# Designing a minibinder against a DUF3168 protein

The target was a DUF3168 domain-containing protein from Eubacteriales: MNVNQKIENTLGVITENIWPLCCPYESPPGKYIVYNPEIDSAECFADDEDQEWTLHMQIHLYTREDYMDDRKTIRKLLRKAGFTVTDIDSIYEKETKYYHLCFSCYIEEED

The starting binder was: SPRRPFDLVVLLRGRGVQPVRIEARSSHEALRELPRRAVEQGLEVLGMQPASEEQFERVRAANQ

All structures and binding outcomes here came from a computational model assessing predicted interfaces, and none was measured.

## The rim of the interface

We began with a candidate carrying two binder changes, p.Val10Arg and p.Arg25His. It was a far poorer predicted binder than the start. Val10, on the first strand, had only grazed the target's Ile39, and Arg25, in a loop, had grazed the target's Glu95. Afterwards the binder could not be placed reliably. Adding a charge near a hydrophobic residue may have hurt, as may removing one near an acid.

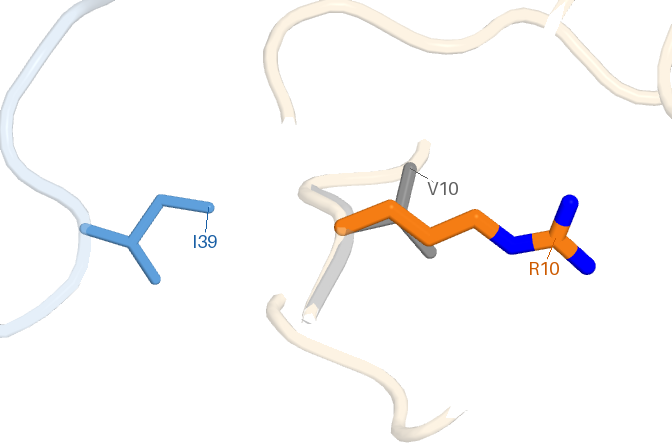
Here p.Val10Arg is overlaid on the earlier pose near target Ile39, with the old side chain gray, the new one orange and the target blue. In every panel, a dashed line is a polar contact in that particular model; the description keeps to bonds found in a majority of the models.

Again from the start, p.Ser26Gln came with p.Val45Tyr, and the pair ranked far worse. Both were loop positions, Ser26 lying just within reach of target Thr96 and Val45 of target Leu21. No dependable binding arrangement emerged. Both side chains had grown, so crowding was possible, but such faint contacts explained little.

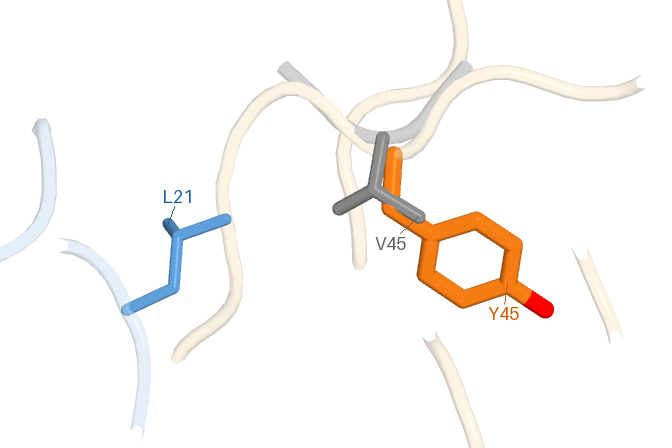
The change p.Val45Tyr is superimposed on the earlier pose beside target Leu21.

Next came p.Leu31Phe in the first helix and p.Val45Ile in a loop. The predicted effect was strongly negative, and the start remained the running best. Leu31 had brushed target Cys22, much as Val45 had brushed target Leu21. Although both replacements stayed hydrophobic, the binder's position became uncertain, suggesting that extra nonpolar bulk was no substitute for fit.

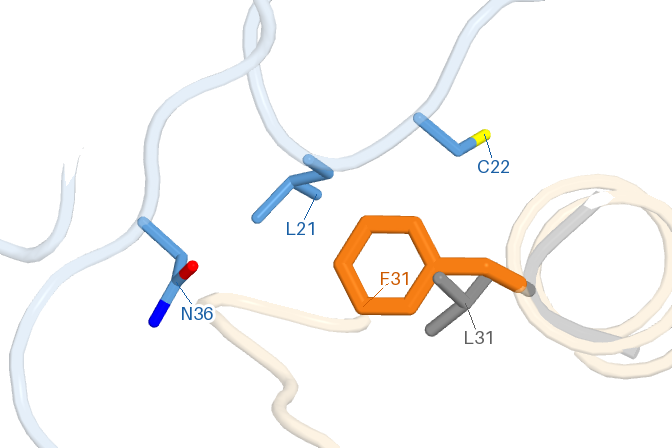
Target Leu21, Cys22 and Asn36 are shown with p.Leu31Phe, mapped onto the earlier pose.

## The helices and the neighboring strands

The following candidate combined p.Pro35Phe in the first helix with p.Gln55Arg in the second. It came out ahead in the prediction and became the running best, so both changes were carried forward.

Pro35 had scarcely reached target Cys22, whereas phenylalanine rested against both Leu21 and Cys22 of the target. The ring offered these residues a broad nonpolar surface, and removing proline may also have eased the helix. Gln55 had leaned on target Asp40 and hydrogen-bonded to it, and arginine replaced that with a salt bridge, pairing opposite charges.

Elsewhere, binder Leu11 gained packing against target Ala42 and Glu43, and binder Val17 against that same glutamate, while binder Gln49 lost its hydrogen bond to the backbone of target Ile39. Both changes made chemical sense, but their contributions could not be separated.

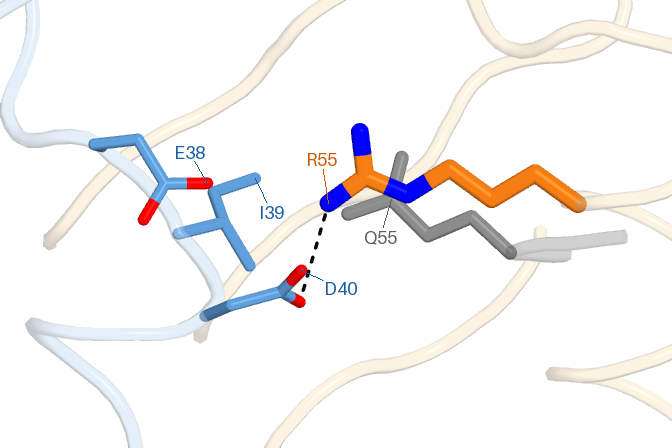
The change p.Gln55Arg appears with target Glu38, Ile39 and Asp40.

On that new background came p.Leu12Ala and p.Gly47Ser, which together were predicted to destabilize the complex greatly. Leu12, on the first strand, had made no lasting target contact. Gly47, on the third, had lightly touched target Leu21, Pro37 and Ile39. The model found no convincing placement for this candidate. Shortening the leucine may have weakened the binder's own fold, though the contacts did not establish a cause.

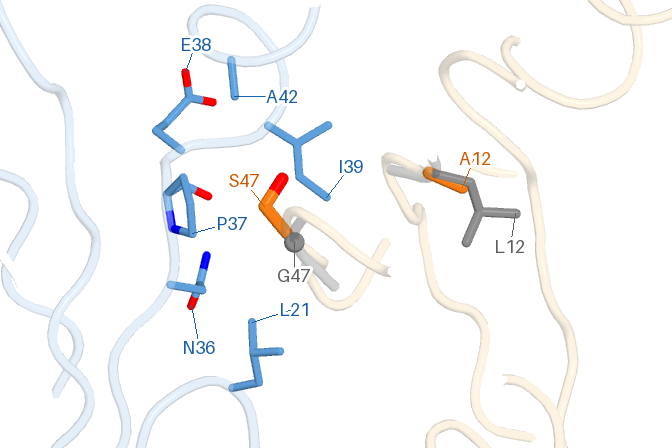
Both p.Gly47Ser and p.Leu12Ala are overlaid on the earlier pose, with target Leu21, Asn36, Pro37, Glu38, Ile39 and Ala42.

Pairing p.Leu31Phe with p.Leu46Val gave a poorer predicted binder than the running best. Phenylalanine only skimmed target Cys22, as leucine had. On the third strand, valine kept the same marginal contact with target Leu21 and Pro37. Binder Gln49 even recovered its hydrogen bond to the backbone of target Ile39, so the contacts did not account for the decline.

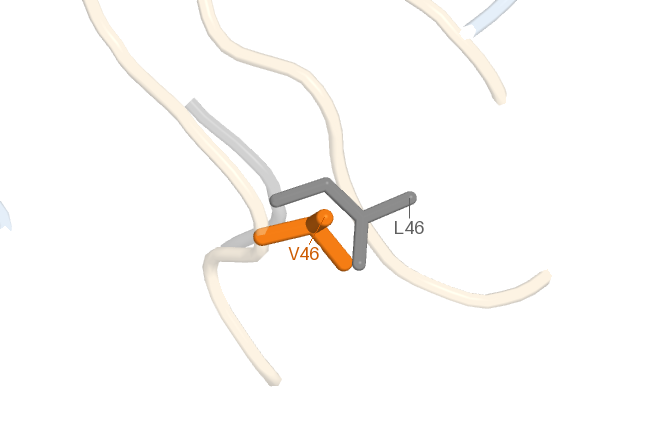
The change p.Leu46Val is shown alone, with no target residue near enough to draw.

Then p.Arg32Met was tried with p.Arg55Lys, and the candidate fell far behind in the prediction. Arg32, on the first helix, had hydrogen-bonded to the backbone of target Pro24 and lain along the target loop from Pro24 through Tyr25 to Glu26. Methionine could not donate that bond. Lysine kept the charge that Arg55 had offered target Asp40, but lacked arginine's broad, flat tip. With no trustworthy complex to inspect, either change could have been responsible.

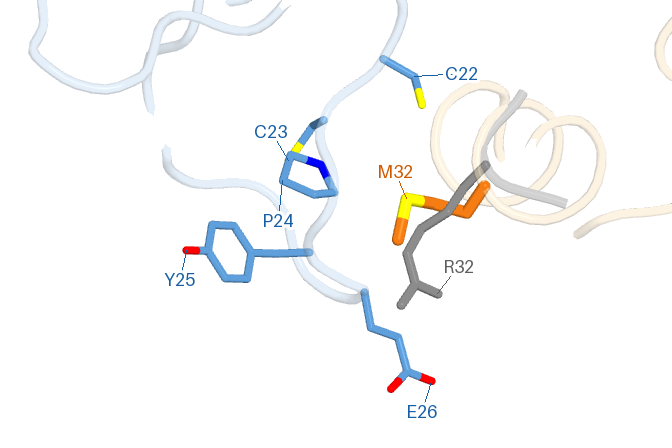
Target Cys22, Cys23, Pro24, Tyr25 and Glu26 accompany p.Arg32Met, superimposed on the earlier pose.

## The nonpolar surfaces at target Leu21 and Ile39

Two strand changes, p.Arg4Asn and p.Met48Gly, came next and ranked far worse. Arg4 had formed a salt bridge with target Glu95, and Met48 had nestled against target Leu21 and Cys22. Asparagine removed the charge, while glycine removed the whole side chain and may have loosened the third strand. Either loss could explain why the binding geometry was left unresolved.

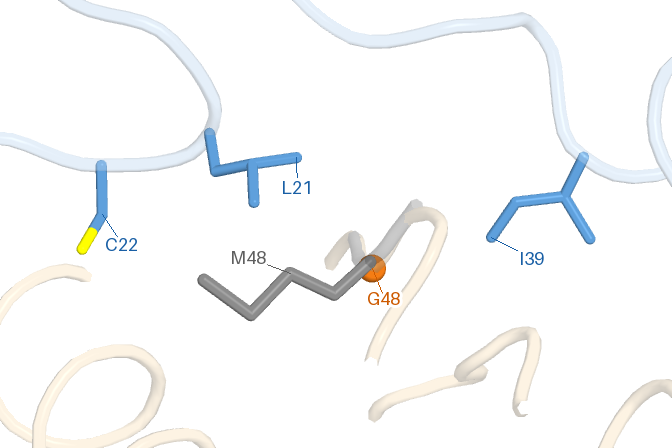
The change p.Met48Gly is shown with target Leu21, Cys22 and Ile39.

For p.Phe35Leu with p.Met48Phe, the predicted effect was sharply negative. The two original residues had shared target Leu21 and Cys22, approaching from the first helix and third strand. This candidate effectively moved the aromatic ring from helix to strand, and it had no reliable fit. Since both positions stayed nonpolar, shape probably mattered here as well as hydrophobicity.

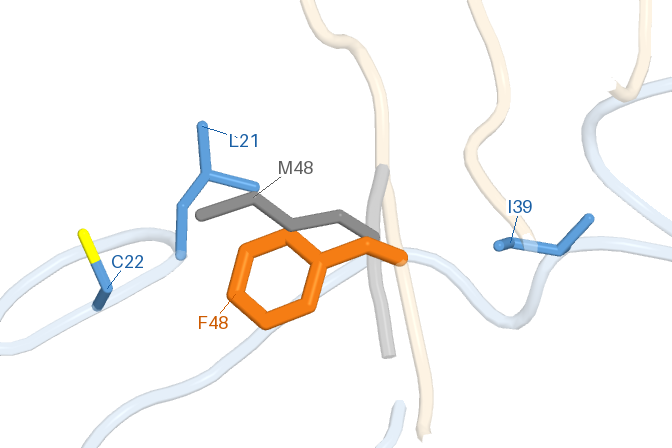
Mapped onto the earlier pose, p.Met48Phe appears beside target Leu21, Cys22 and Ile39.

The next candidate carried p.Leu11Met and p.Gln49Val, and it was a much poorer predicted binder. From the first strand, Leu11 had fitted against target Ile39, Ala42 and Glu43, while Gln49 had met the same isoleucine from the third. No clear placement survived. Methionine may have filled leucine's space less neatly, or valine may have lacked glutamine's reach and polar end.

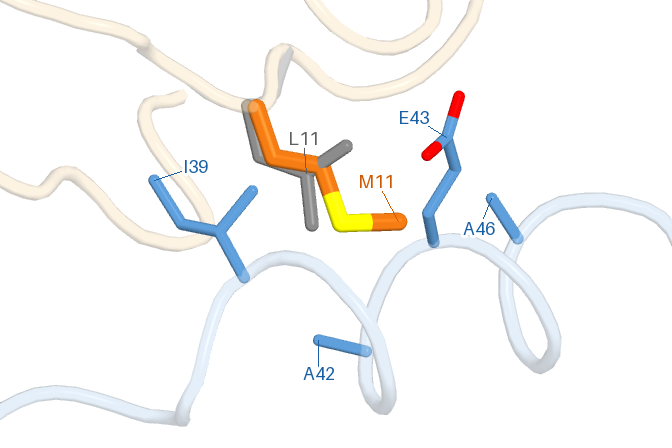
Target Ile39, Ala42, Glu43 and Ala46 are drawn with p.Leu11Met, overlaid on the earlier pose.

Together, p.Val17Asp and p.Arg32Tyr were predicted to destabilize the complex severely. Val17, on the second strand, had rested against target Ile39 and Glu43, so aspartate would have brought a negative charge to both a hydrocarbon surface and another acid. At binder position 32, a rigid ring replaced the flexible arginine that had reached the backbone of target Pro24. Both explanations remained inferences, because the new complex was too uncertain to read.

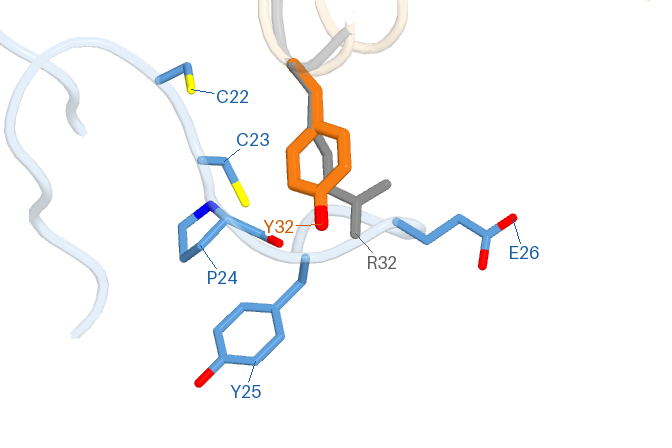
The change p.Arg32Tyr is set on the earlier pose beside target Cys22 through Glu26.

With p.Leu11Val and p.Gln49Met, the design came out far behind in the prediction. Both original residues had helped cover target Ile39, and the model could no longer settle on an orientation. Valine shortened the side chain that had also reached target Ala42 and Glu43. Methionine kept roughly glutamine's length but gave up its amide. Lost reach at one site or lost polarity at the other might have mattered.

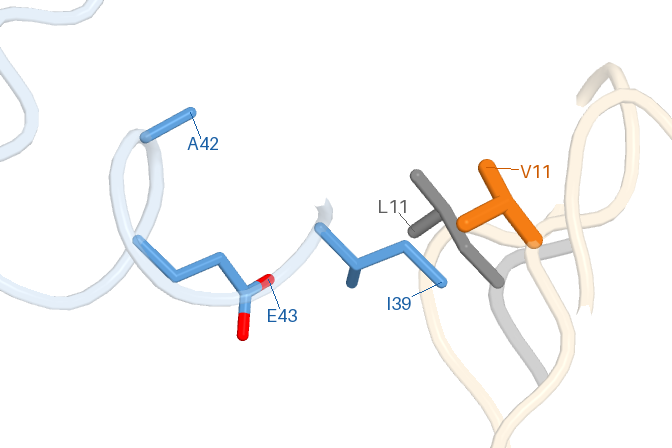
The change p.Leu11Val appears with target Ile39, Ala42 and Glu43.

Staying on the first strand, p.Asp7Tyr joined p.Leu11Arg, and the pair ranked much worse. Asp7 had had no consistent partner on the target. Arginine at position 11 might have seemed a match for target Glu43, but it also put a long, charged group where leucine had met nonpolar target Ile39 and Ala42. No credible docking resulted. Methionine, valine and arginine had now all appeared here in losing candidates, hinting at a preference for leucine, although each had come with a second change.

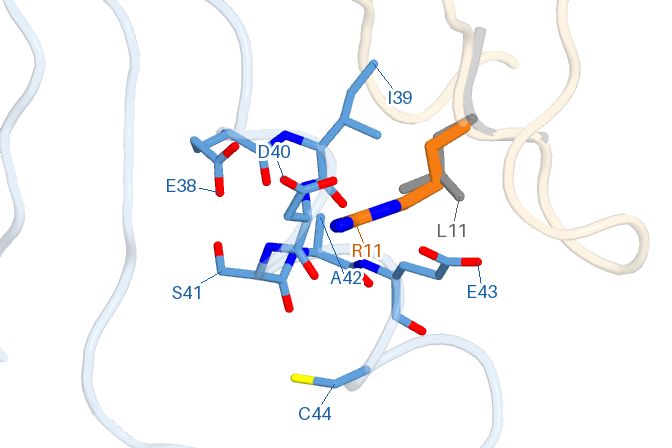
The target stretch from Glu38 to Cys44 is shown with p.Leu11Arg, superimposed on the earlier pose.

## The target's loops and acidic side chains

The helical changes p.Arg32Tyr and p.Arg55Glu made a far poorer predicted binder. Arg55 had paired with target Asp40, and glutamate would have turned that attraction into repulsion. Tyrosine again displaced the arginine that had held the target loop at Pro24. The binder's location was left in doubt, and the damage could not be assigned to the charge reversal alone.

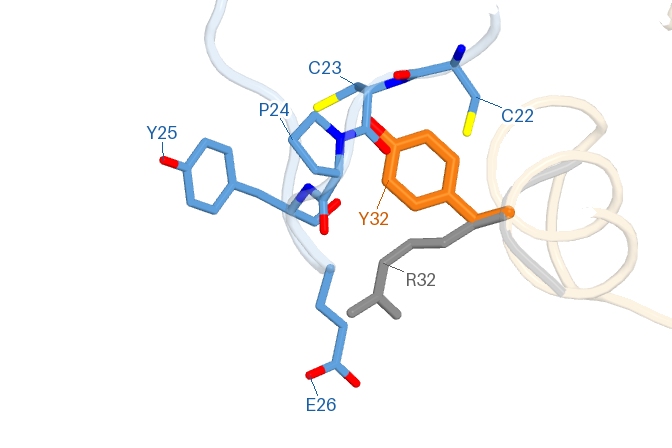
Overlaid on the earlier pose, p.Arg32Tyr is shown with target Cys22, Cys23, Pro24, Tyr25 and Glu26.

Within the first helix, p.His28Ile was combined with p.Leu31Val. The predicted effect was large and negative. His28 had sat against target Cys23 and Pro28 while hydrogen-bonding to the backbone of target Tyr25 and Glu26. Isoleucine could supply bulk, but its side chain could make no such bonds. Valine shortened a residue that had hardly reached target Cys22. Losing the histidine seemed the likelier cause, though there was no secure structure to confirm it.

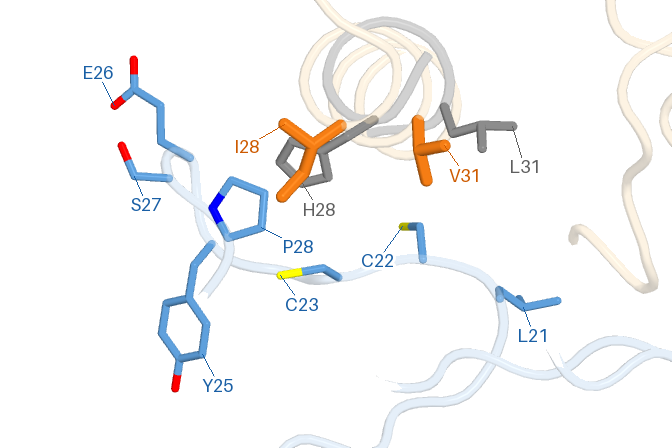
Both p.His28Ile and p.Leu31Val are mapped onto the earlier pose, near target Leu21 to Cys23 and Tyr25 to Pro28.

Next, p.Arg4Lys accompanied p.Leu31Phe, and the candidate ranked far worse. Lysine preserved the salt bridge to target Glu95. Phenylalanine kept the glancing contact with target Cys22 and also brushed target Tyr62. These contacts did not explain so large a drop. Phenylalanine at binder position 31 had now lost with three different partners, which cast suspicion on it without isolating it.

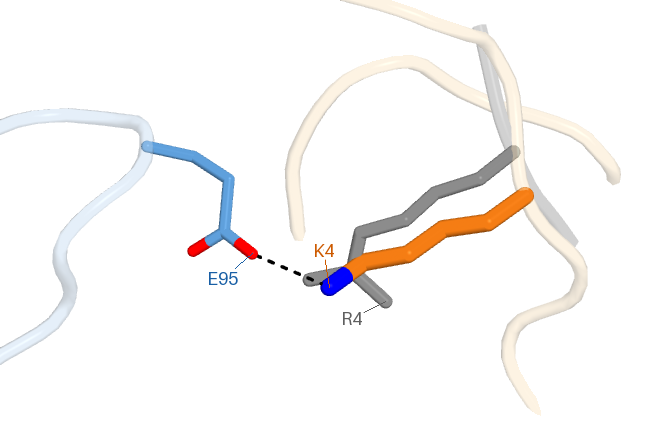
The change p.Arg4Lys is shown beside target Glu95.

## The binder's third strand

Another candidate combined p.Leu31His with p.Gly47Ser. It was a far better predicted binder and became the running best, with both changes retained.

Gly47 had offered only faint contact. Serine hydrogen-bonded to target Asn36 and the backbone of target Pro37, and fitted closely against target Pro37 and Ile39. A small hydroxyl-bearing residue seemed well suited to this close approach to a target strand. His31, meanwhile, only lightly touched target Leu21 and Cys22.

The neighbors shifted too. Binder Gln49 gained hydrogen bonds to target Asn36 and the backbone of target Ile39, and binder Arg58 formed a salt bridge with target Asp40. Binder Met48 gave up its packing against target Leu21 and Cys22.

Serine made the more visible contacts, yet the same change had fared very poorly alongside p.Leu12Ala. Its value may have depended on keeping Leu12 or gaining His31, so the credit stayed with the pair.

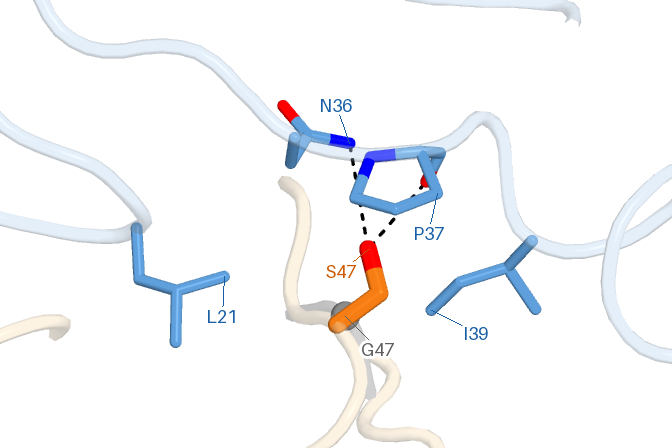
The change p.Gly47Ser appears with target Leu21, Asn36, Pro37 and Ile39.

From there, p.Ser26Leu and p.Met48Thr were tried, and they were predicted to destabilize the complex markedly. Ser26 had only skirted target Thr96, and Met48 by then had only slight contact with target Leu21, Asn36 and Ile39. Even so, the candidate could not be positioned with confidence. The contacts offered little explanation, although either residue might have supported the binder's own shape.

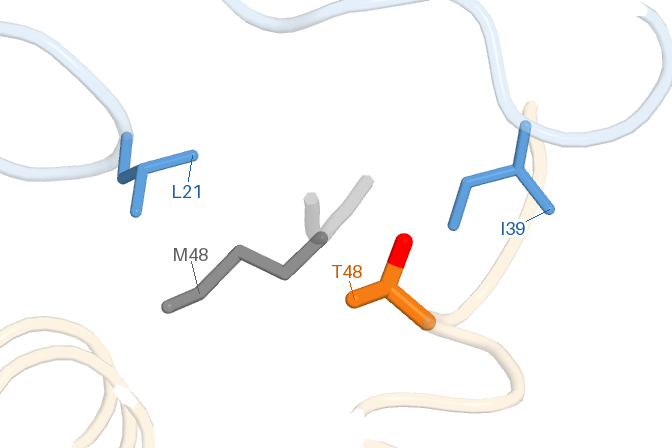
Target Leu21 and Ile39 are drawn with p.Met48Thr, superimposed on the earlier pose.

## The interface as a whole

The overall best design carried p.Leu31His, p.Pro35Phe, p.Gly47Ser and p.Gln55Arg. It ranked far better than the start, and its interface was predicted with confidence.

Its sequence was: SPRRPFDLVVLLRGRGVQPVRIEARSSHEAHRELFRRAVEQGLEVLSMQPASEERFERVRAANQ

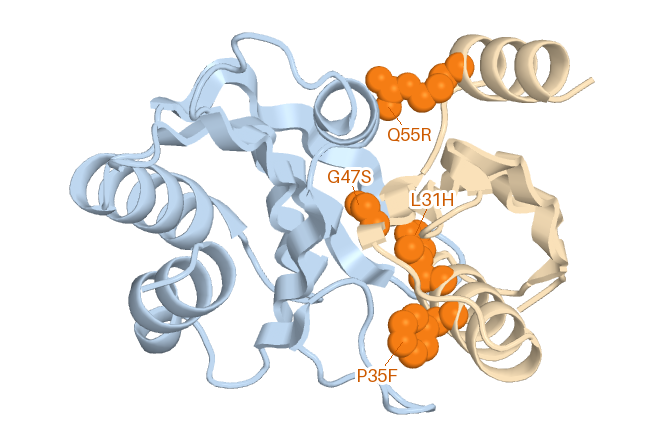
The whole final complex shows the target in pale blue and the binder in pale orange, with side chains that differ from the start as orange spheres.

So what did this target want from a binder? Along the target's Asn36 to Ile39, the predictions favored hydrogen bonding from a small serine at binder position 47 and a longer glutamine at 49. Beside them, the branched hydrophobic side chains of binder Val9, Leu11 and Val17 covered target Ile39. At the other nonpolar patch, the binder's aromatic Phe35 met target Leu21 and Cys22, with binder Val45 also against the leucine.

For the target loop from Cys23 to Pro28, the predictions favored residues able both to pack and to hydrogen-bond to backbone, namely binder His28 and Arg32. The target's acids were met by arginines: binder Arg4 at target Glu95, binder Arg55 at target Glu38 and Asp40, and binder Arg58 at that same aspartate. Binder Ser1 added a hydrogen bond to the backbone of target Glu95.

Because changes always came in pairs, the warnings were tentative. The predictions argued against putting charges on the binder's hydrophobic strand positions, replacing His28 or the arginines at 4, 32 and 55, and placing phenylalanine at 31. They also favored leaving binder Leu11, Leu12 and Met48 alone, since neither a similar replacement nor a lack of close target contact guaranteed a harmless change.